Interviewer: The target is a globin from Photobacterium: MDVIQIFNDSYDRCNRNDEFLDIFYTKFFEKGERFKRMFDGVDMTKQMTMMKASLLIIMLASTSASARTSVRVYALRHGKDGLGIHEEDLNIWFSCLLEAVASCDPYFNPHVEEAWRRCFEDGLQIMREECG

The starting binder is a nanobody, numbered sequentially along its chain: QVQLVESGGGMVQPGGSLRLSCAASGFTFEDYLMSWVRRAPGKGPEWVSVIPPNGGLTSYADSVEGRFTISRDNAKNTLYLQMNSLKPEDTALYYCARLDPGVFTGSDYWGQGTQVTVSS

Predicted structure:
């Protein structure tokens, strides 16, 4: 089964789990008080919807050269107007995402983990390059 | 100022089709990820579909996949939603949304919405 299909199936299973993003944010906020403070006053129900959109745009970079250009525009906007986000914070964010997948995908295994890593690799690298 | 103006809603019988349009102005439309969001009576928002700036890989809610098609015309600053095989549960106020998702936080801007009613 190819990497994209493995990812798509896992993503679908996770999104059908109502707790997926709740688990992600629980794990992410445990990583540091600064992460909690980023979300002070934020409507978390809306933020979970925005998180799903962020996953799609970051993953988009693995699909074509033109899609990669779109991800760079997105990254530049956040790098220039961002919250002082460090490269390490993106790594923590992605690690927490994988932990949530492991908790929510009943078929999670090393092949599923690898599929998520490979599908996000290009997008995350672009984001790291534009973090200030 | 940012404006998103939806049109194309109306009443339709089950199995019918509608095409929604959204005219965008006040920002560089081609740089933004765009979305259709719907809100059924008494319910919270449901993100129906998302389309990236380049019109490439699109995403759909499970409830509409295979029936709805999102598209955009960047030269005309217009977002579209083709809705086929409509069902009563598709009845909702449909909003055009400009998304600026962030890894940690994001923002969105919504239009006023256009009503879609599916009933016999």
């Amino acid at each position: 089964m190819d990497v994209i299909q493995i990812f798509n199936d896992s993503y679908d299973r996770c999104n059908r789990n109502d707790e997926f993003l709740d688990i992600f944010y629980t794990k992410f906020f445990e990583k540091g008080e600064r992460f909690k403070r980023m979300f002070d006053g934020v409507d978390m129900t809306k933020q979970m919807t925005m998180m799903k959109a962020s996953l799609l745009i970051i993953m988009l970079a693995s699909t074509s050269a033109s899609a990669r250009t779109s991800v760079r525009v997105y990254a530049l906007r956040h790098g220039k107007d961002g919250l002082g986000i460090h490269e390490e914070d993106l790594n923590i964010w992605f690690s927490c995402l994988l932990e949530a997948v492991a908790s929510c995908d009943p078929y999670f295994n090393p092949h599923v983990e690898e599929a998520w890593r490979r599908c996000f690799e290009d997008g995350l690298q672009i984001m790291r390059e534009e973090c200030g | 100022q940012v404006q998103l103006v939806e049109s194309g809603g109306g009443m339709v019988q089950p199995g019918g089709s509608l095409r929604l349009s959204c005219a965008a102005s006040g920002f560089t439309f081609e740089d933004y990820l765009m979305s259709w969001v719907r809100r059924a009576p008494g319910k919270g928002p449901e993100w129906v579909s998302v389309i990236p700036p380049n019109g490439g890989l699109t995403s759909y809610a499970d409830s509409v996949e295979g029936r709805f098609t999102i598209s955009r015309d960047n030269a005309k600053n217009t977002l579209y939603l083709q809705m086929n095989s409509l069902k009563p549960e598709d009845t909702a106020l449909y909003y055009c949304a400009r998304l600026d998702p962030g890894v940690f936080t994001g923002s969105d801007y919504w239009g006023q919405g256009t009503q879609v009613t599916v009933s016999s």

Where does it sit?

Designer: On a mostly helical surface. Its CDR3 loop reaches among the target's Phe28, Met50, Tyr74 and Trp93, with the charged Lys46 and Arg77 nearby. CDR1, CDR2 and the framework also make contact. All structures and effects on binding here are computed, and none is measured.

Interviewer: With that design as the baseline, what does V103E do to binding strength?

Designer: Predicted strength decreases. Val103 in CDR3 rests against the target's Leu90 and Trp93. The variant cannot be placed reliably, but burying a charge among those hydrophobic residues is probably costly.

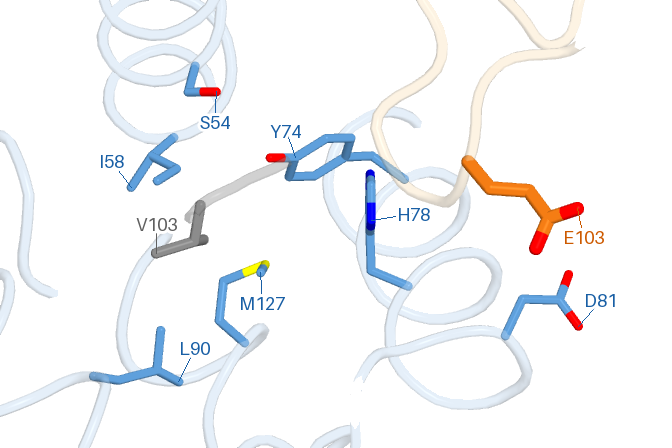
V103E overlaid on the baseline pose near target Tyr74, Leu90 and Met127, with the old side chain gray, the new orange and target residues blue. Only one of the repeated predictions is pictured each time, with dashes for its possible hydrogen bonds; the description keeps to bonds found in a majority of the models.

Interviewer: Briefly, S107P and binding?

Designer: It impairs predicted binding. Ser107 in CDR3 only grazes the target's Met50, and the variant's pose is uncertain, so contacts explain little. Proline may restrict the loop's backbone.

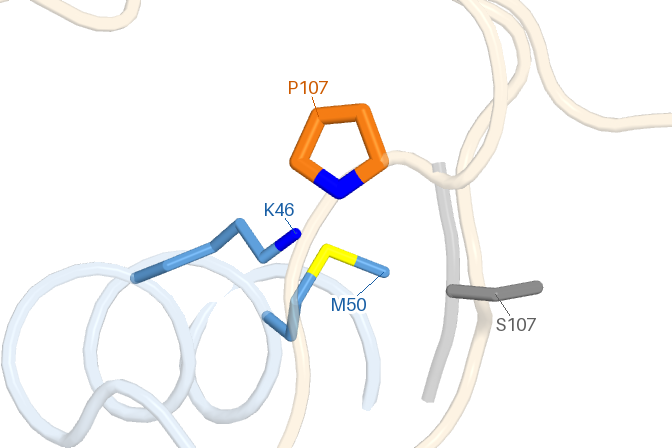
S107P overlaid on the baseline pose near target Lys46 and Met50.

Interviewer: Does L99I/G102Q/F104E gain affinity?

Designer: No, modelled affinity falls, and no dependable pose emerges. In baseline CDR3, Leu99 meets target Met50, Gly102 hydrogen-bonds to target Ser54, and Phe104 fills a pocket including target Phe28, Met38 and Trp93. Glutamate seems ill suited there, though the three effects cannot be separated.

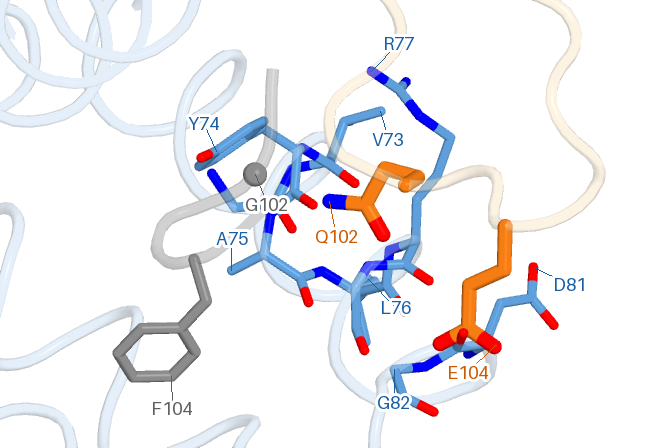
F104E and G102Q overlaid on the baseline pose near target Tyr74, Arg77 and His78.

Interviewer: Does P52K/L99F impair binding?

Designer: Yes, predicted binding is impaired. Pro52 in CDR2 lies against target Leu60, and Leu99 against target Met50. The new contacts are unresolved; either a charge beside leucine or extra bulk beside methionine could be responsible.

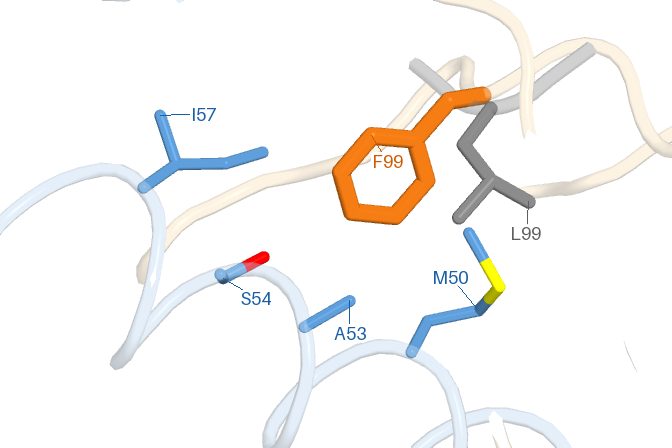
L99F with target Met50, Ala53, Ser54 and Ile57.

Interviewer: Is D31S/D100P/S107Y expected to enhance or reduce affinity?

Designer: To reduce it. The binder's Asp100 forms a salt bridge with target Arg77 and a hydrogen bond with target His78, which proline's side chain cannot do. However, Asp31 in CDR1 also contacts that arginine, and position 107 grows much larger. Without a trustworthy pose, the cause stays open.

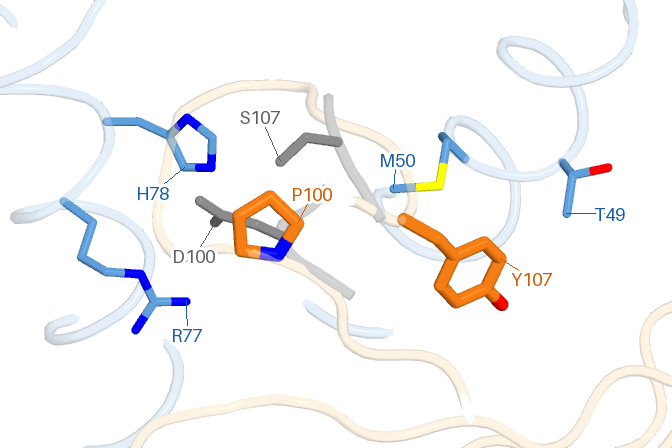
D100P and S107Y overlaid on the baseline pose near target Met50, Arg77 and His78.

Interviewer: How does P53A/G106E/D108E affect binding strength?

Designer: Computed strength decreases, with no clear placement. Pro53 in CDR2 contacts target Ser70, while in CDR3 Gly106 skims target Gln47 and Asp108 pairs with target Lys46. The glutamates might crowd the loop or misalign that salt bridge.

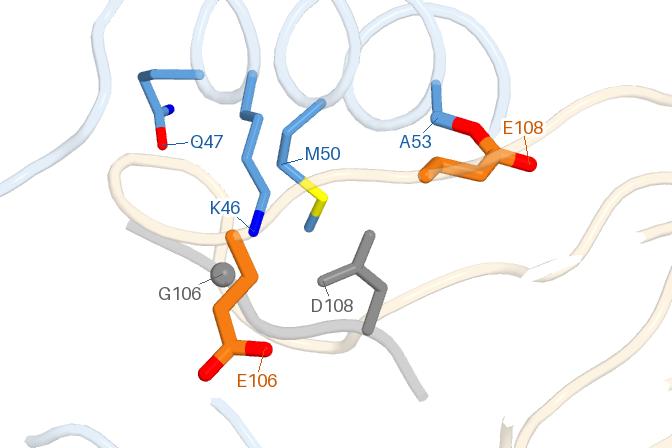
G106E and D108E with target Lys46, Gln47 and Met50.

Interviewer: In short, P53L/P101L and binding?

Designer: It greatly improves predicted binding and becomes the baseline. Leu53 keeps target Ser70 and also reaches Val73. In CDR3, Leu101 trades proline's backbone hydrogen bonds to target Tyr74 and His78 for one to Ser54, and gains packing against the target's Ile57 and Val71. Added hydrophobic contact plausibly helps, but the whole pose shifts, and this pair alone cannot show which leucine matters.

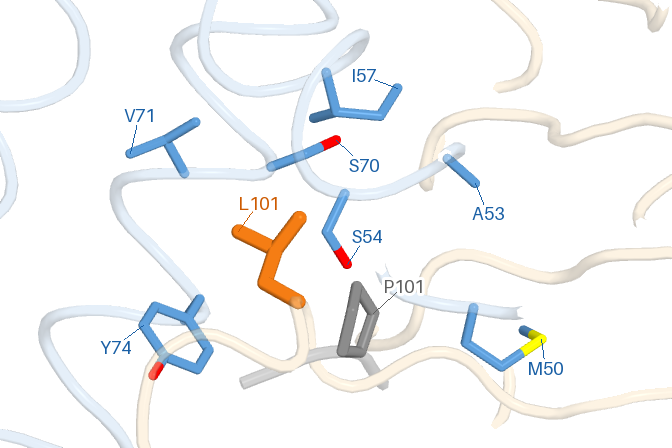
P101L with target Ser54, Ile57, Val71 and Tyr74.

Interviewer: Is D31W/L99F a gain in affinity?

Designer: No, it reduces predicted affinity. Trp31 merely keeps the backbone hydrogen bond to target Arg77. Phe99 adds target Ser54 to its contacts, but the binder's Ala97 and Asp108 lose target Met50, suggesting that the ring displaces its neighbours.

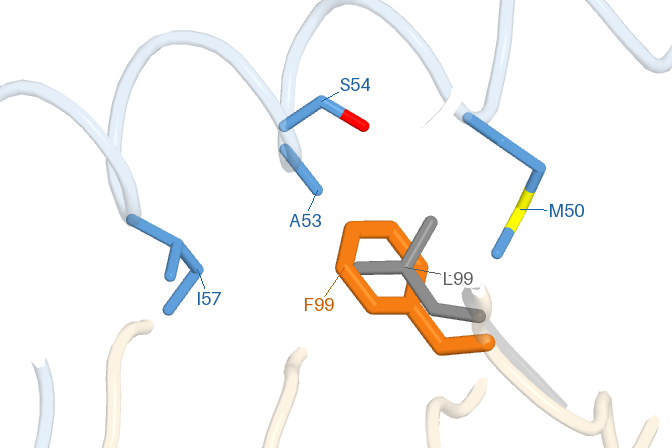
L99F beside target Met50, Ala53 and Ser54.

Interviewer: Does L53I/L101K impair binding?

Designer: Yes, modelled binding suffers. Ile53 retains target Ser70 and Val73, but Lys101 leaves the patch around target Ile57 and Tyr74 for Arg77 and Leu83. The binder's Asp100 loses its bonds to target Arg77 and His78, perhaps disturbed by the new positive charge.

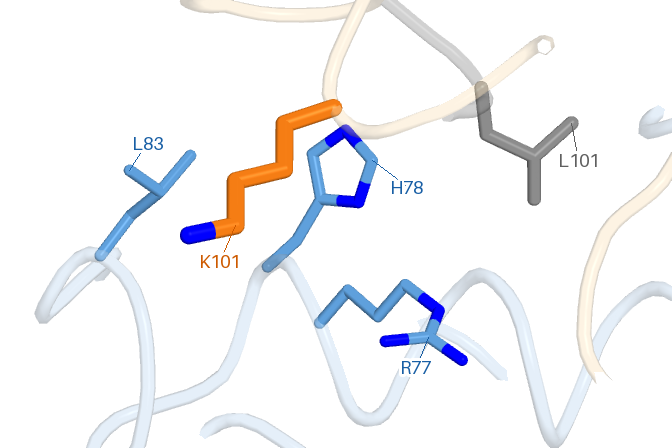
L101K near target Arg77, His78 and Leu83, with the baseline binder overlaid on the new pose.

Interviewer: Should T105L enhance or reduce affinity?

Designer: It is expected to reduce it. Thr105 in CDR3 sits against target His78, whereas leucine only brushes target Tyr74 and Leu83. The smaller, polar side chain seems to fit better.

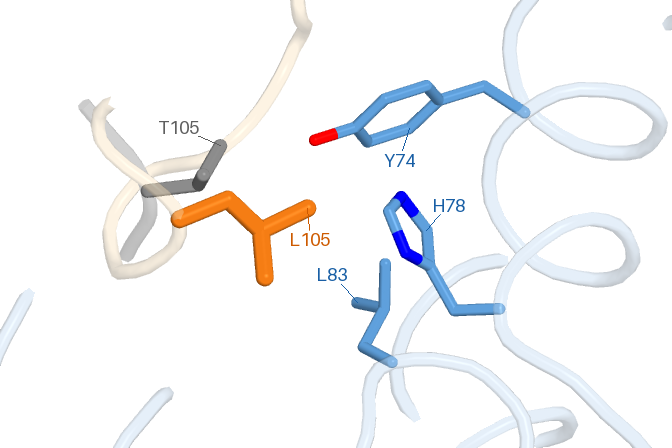
T105L with target Tyr74, His78 and Leu83.

Interviewer: What is the impact of G102R/T105L?

Designer: Predicted binding strength decreases sharply. Gly102's backbone bond to target Gln47 passes to Leu105, while Arg102 lies against target His78 and Leu83. The pose shifts, and the binder's Asp100 loses its bonds to target Arg77 and His78. The loop may lack room for arginine.

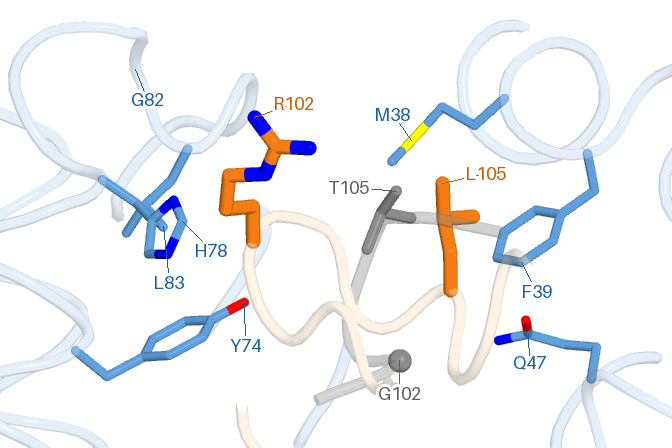
G102R and T105L with target Gln47, His78 and Leu83.

Interviewer: Briefly, L53P/G56S and binding?

Designer: It badly impairs computed binding. Pro53 loses target Val73 and hardly reaches Ser70. Ser56, also in CDR2, gains a hydrogen bond to target Ser66, which apparently cannot make up for the lost contacts.

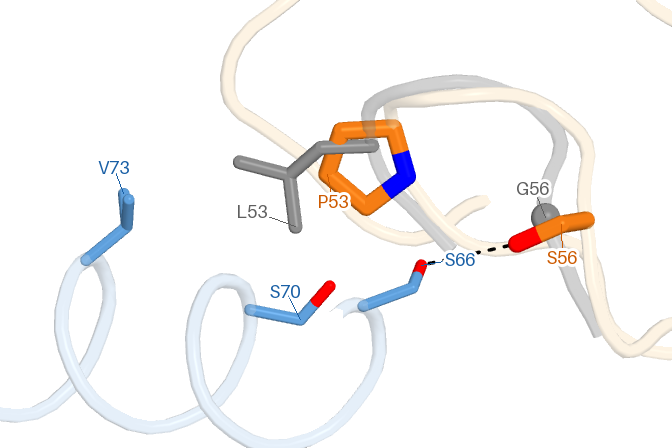
L53P and G56S with target Ser66, Ser70 and Val73.

Interviewer: Is V103P a gain-of-affinity substitution?

Designer: Yes, predicted affinity improves, and Pro103 joins the baseline. It keeps valine's packing with target Tyr74, Trp93 and Met127, though the backbone hydrogen bond to Trp93 goes. Further along, the binder's Ser107 gains a backbone bond to target Gln47 and contact with Met50. Proline may hold the loop in a useful shape while staying nonpolar.

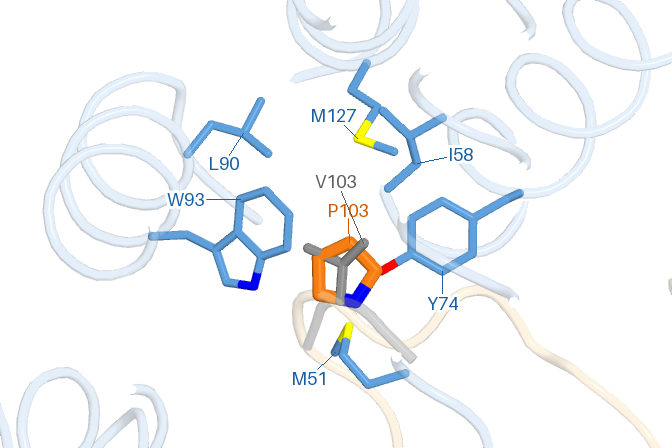
V103P with target Tyr74, Leu90, Trp93 and Met127.

Interviewer: On this baseline, does T105L impair binding?

Designer: Yes, severely, in the prediction. Position 105 exchanges target His78 for Leu83, and contacts around target Tyr74 rearrange. On both backgrounds, then, leucine gives up the histidine contact, which may be why threonine is preferred.

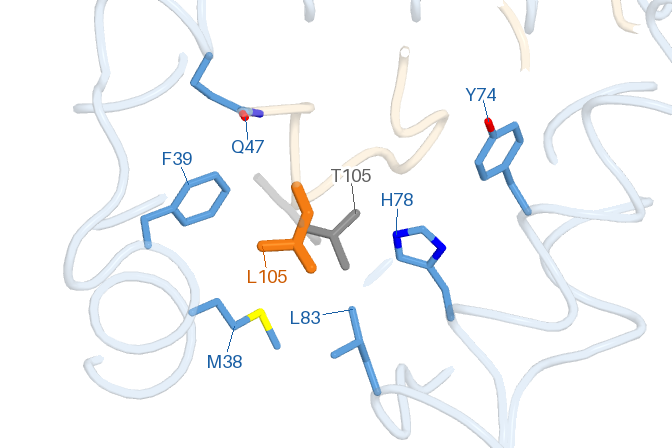
T105L among target Gln47, Tyr74, His78 and Leu83.

Interviewer: Is D108K expected to be enhancing or reducing?

Designer: Strongly reducing, by prediction. Asp108 lies against target Val42 and Lys46 and hydrogen-bonds to the backbone of target Asp43. The variant has no settled pose, but lysine would probably forfeit that bond and repel Lys46.

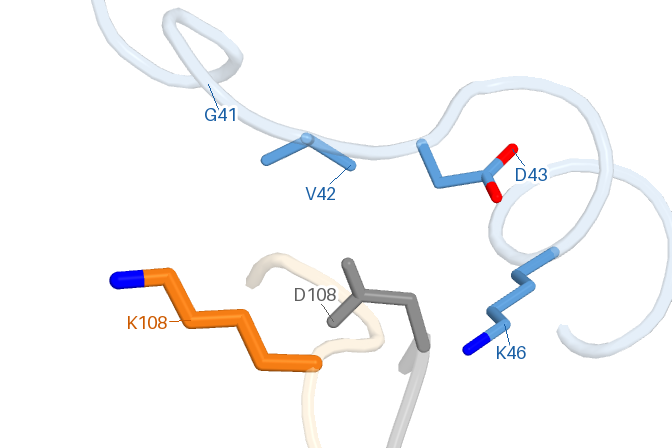
D108K with target Val42, Asp43 and Lys46.

Interviewer: What does L53P alone do to binding strength?

Designer: Modelled strength drops steeply, and the binder's placement becomes uncertain. This isolates position 53. Leucine's reach across target Ser70 and Val73 likely matters, although proline's backbone constraint could also contribute.

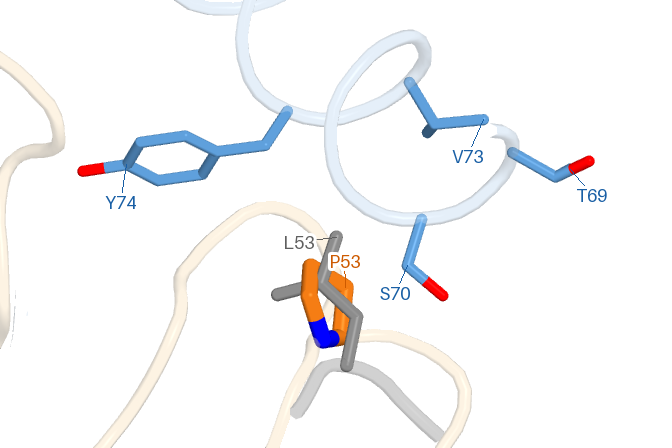
L53P with target Thr69, Ser70, Val73 and Tyr74.

Interviewer: In brief, L57N/S107L and binding?

Designer: It greatly impairs predicted binding. Leu57 in CDR2 covers target Leu60, and Ser107 fits beside target Gln47 and Met50. Asparagine may weaken the hydrophobic contact, or leucine may crowd CDR3, but there is no reliable structure to decide.

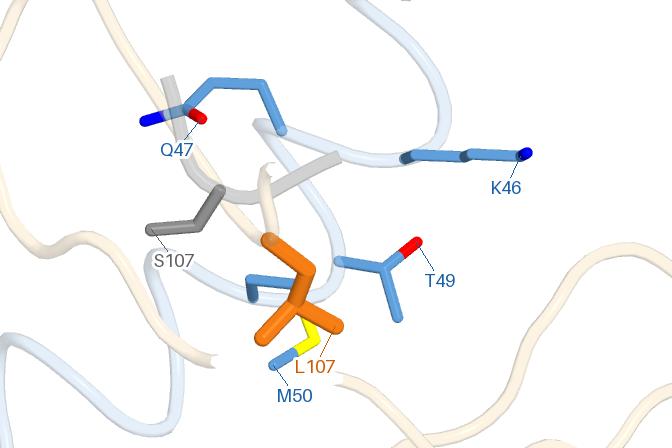
S107L overlaid on the baseline pose near target Lys46, Gln47 and Met50.

Interviewer: Does P52V/L101P/G106S gain affinity?

Designer: Yes, computed affinity improves, and all three are kept. Ser106 settles against target Val42, which glycine only skimmed. Pro101 retains target Ser54, Ile57 and Tyr74, but loses Val71 and the backbone bond to Ser54. Val52 touches target Ser66 more lightly than proline did. The contacts do not clearly explain the gain, and no substitution can take sole credit.

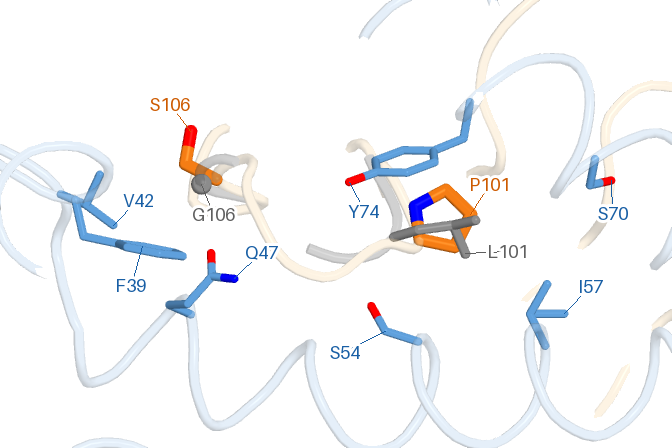
L101P and G106S with target Val42, Ser54, Ile57 and Tyr74.

Interviewer: Which design is best overall?

Designer: That one, predicted to bind far better than the start, with a confidently modelled interface. It carries P52V/P53L/V103P/G106S, with position 101 back at proline: QVQLVESGGGMVQPGGSLRLSCAASGFTFEDYLMSWVRRAPGKGPEWVSVIVLNGGLTSYADSVEGRFTISRDNAKNTLYLQMNSLKPEDTALYYCARLDPGPFTSSDYWGQGTQVTVSS

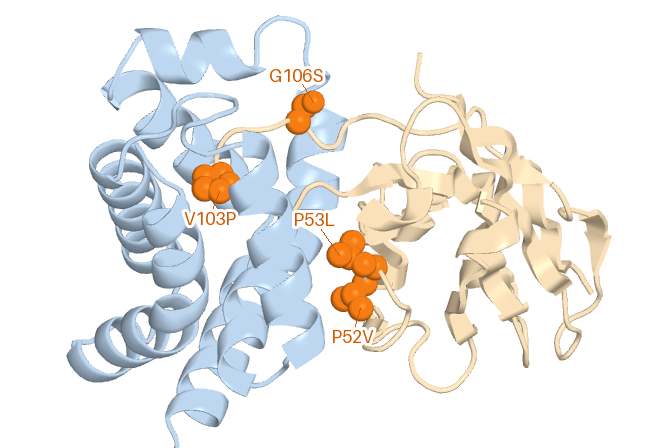
The final complex, with the target pale blue, the binder pale orange and side chains that differ from the start as orange spheres.

Interviewer: What does this target want from a binder?

Designer: The predictions favor a nonpolar CDR3 tip: Pro101 against target Ile57 and Tyr74, Pro103 against target Trp93 and Met127, and Phe104 in the pocket by target Phe28. Around it they favor acidic side chains, with Asp100 facing target Arg77 and His78, and Asp108 beside target Lys46. Small polar residues suit binder positions 105 to 107. Leucines suit position 53 over target Val73, position 57 over target Leu60 and position 99 over target Met50.

Single substitutions give the clearest warnings: avoid proline at 53 or 107, glutamate at 103, leucine at 105 and lysine at 108. Combined variants suggest, less firmly, avoiding an aromatic ring at 99, bulk at 102 and charge at 101 or 104.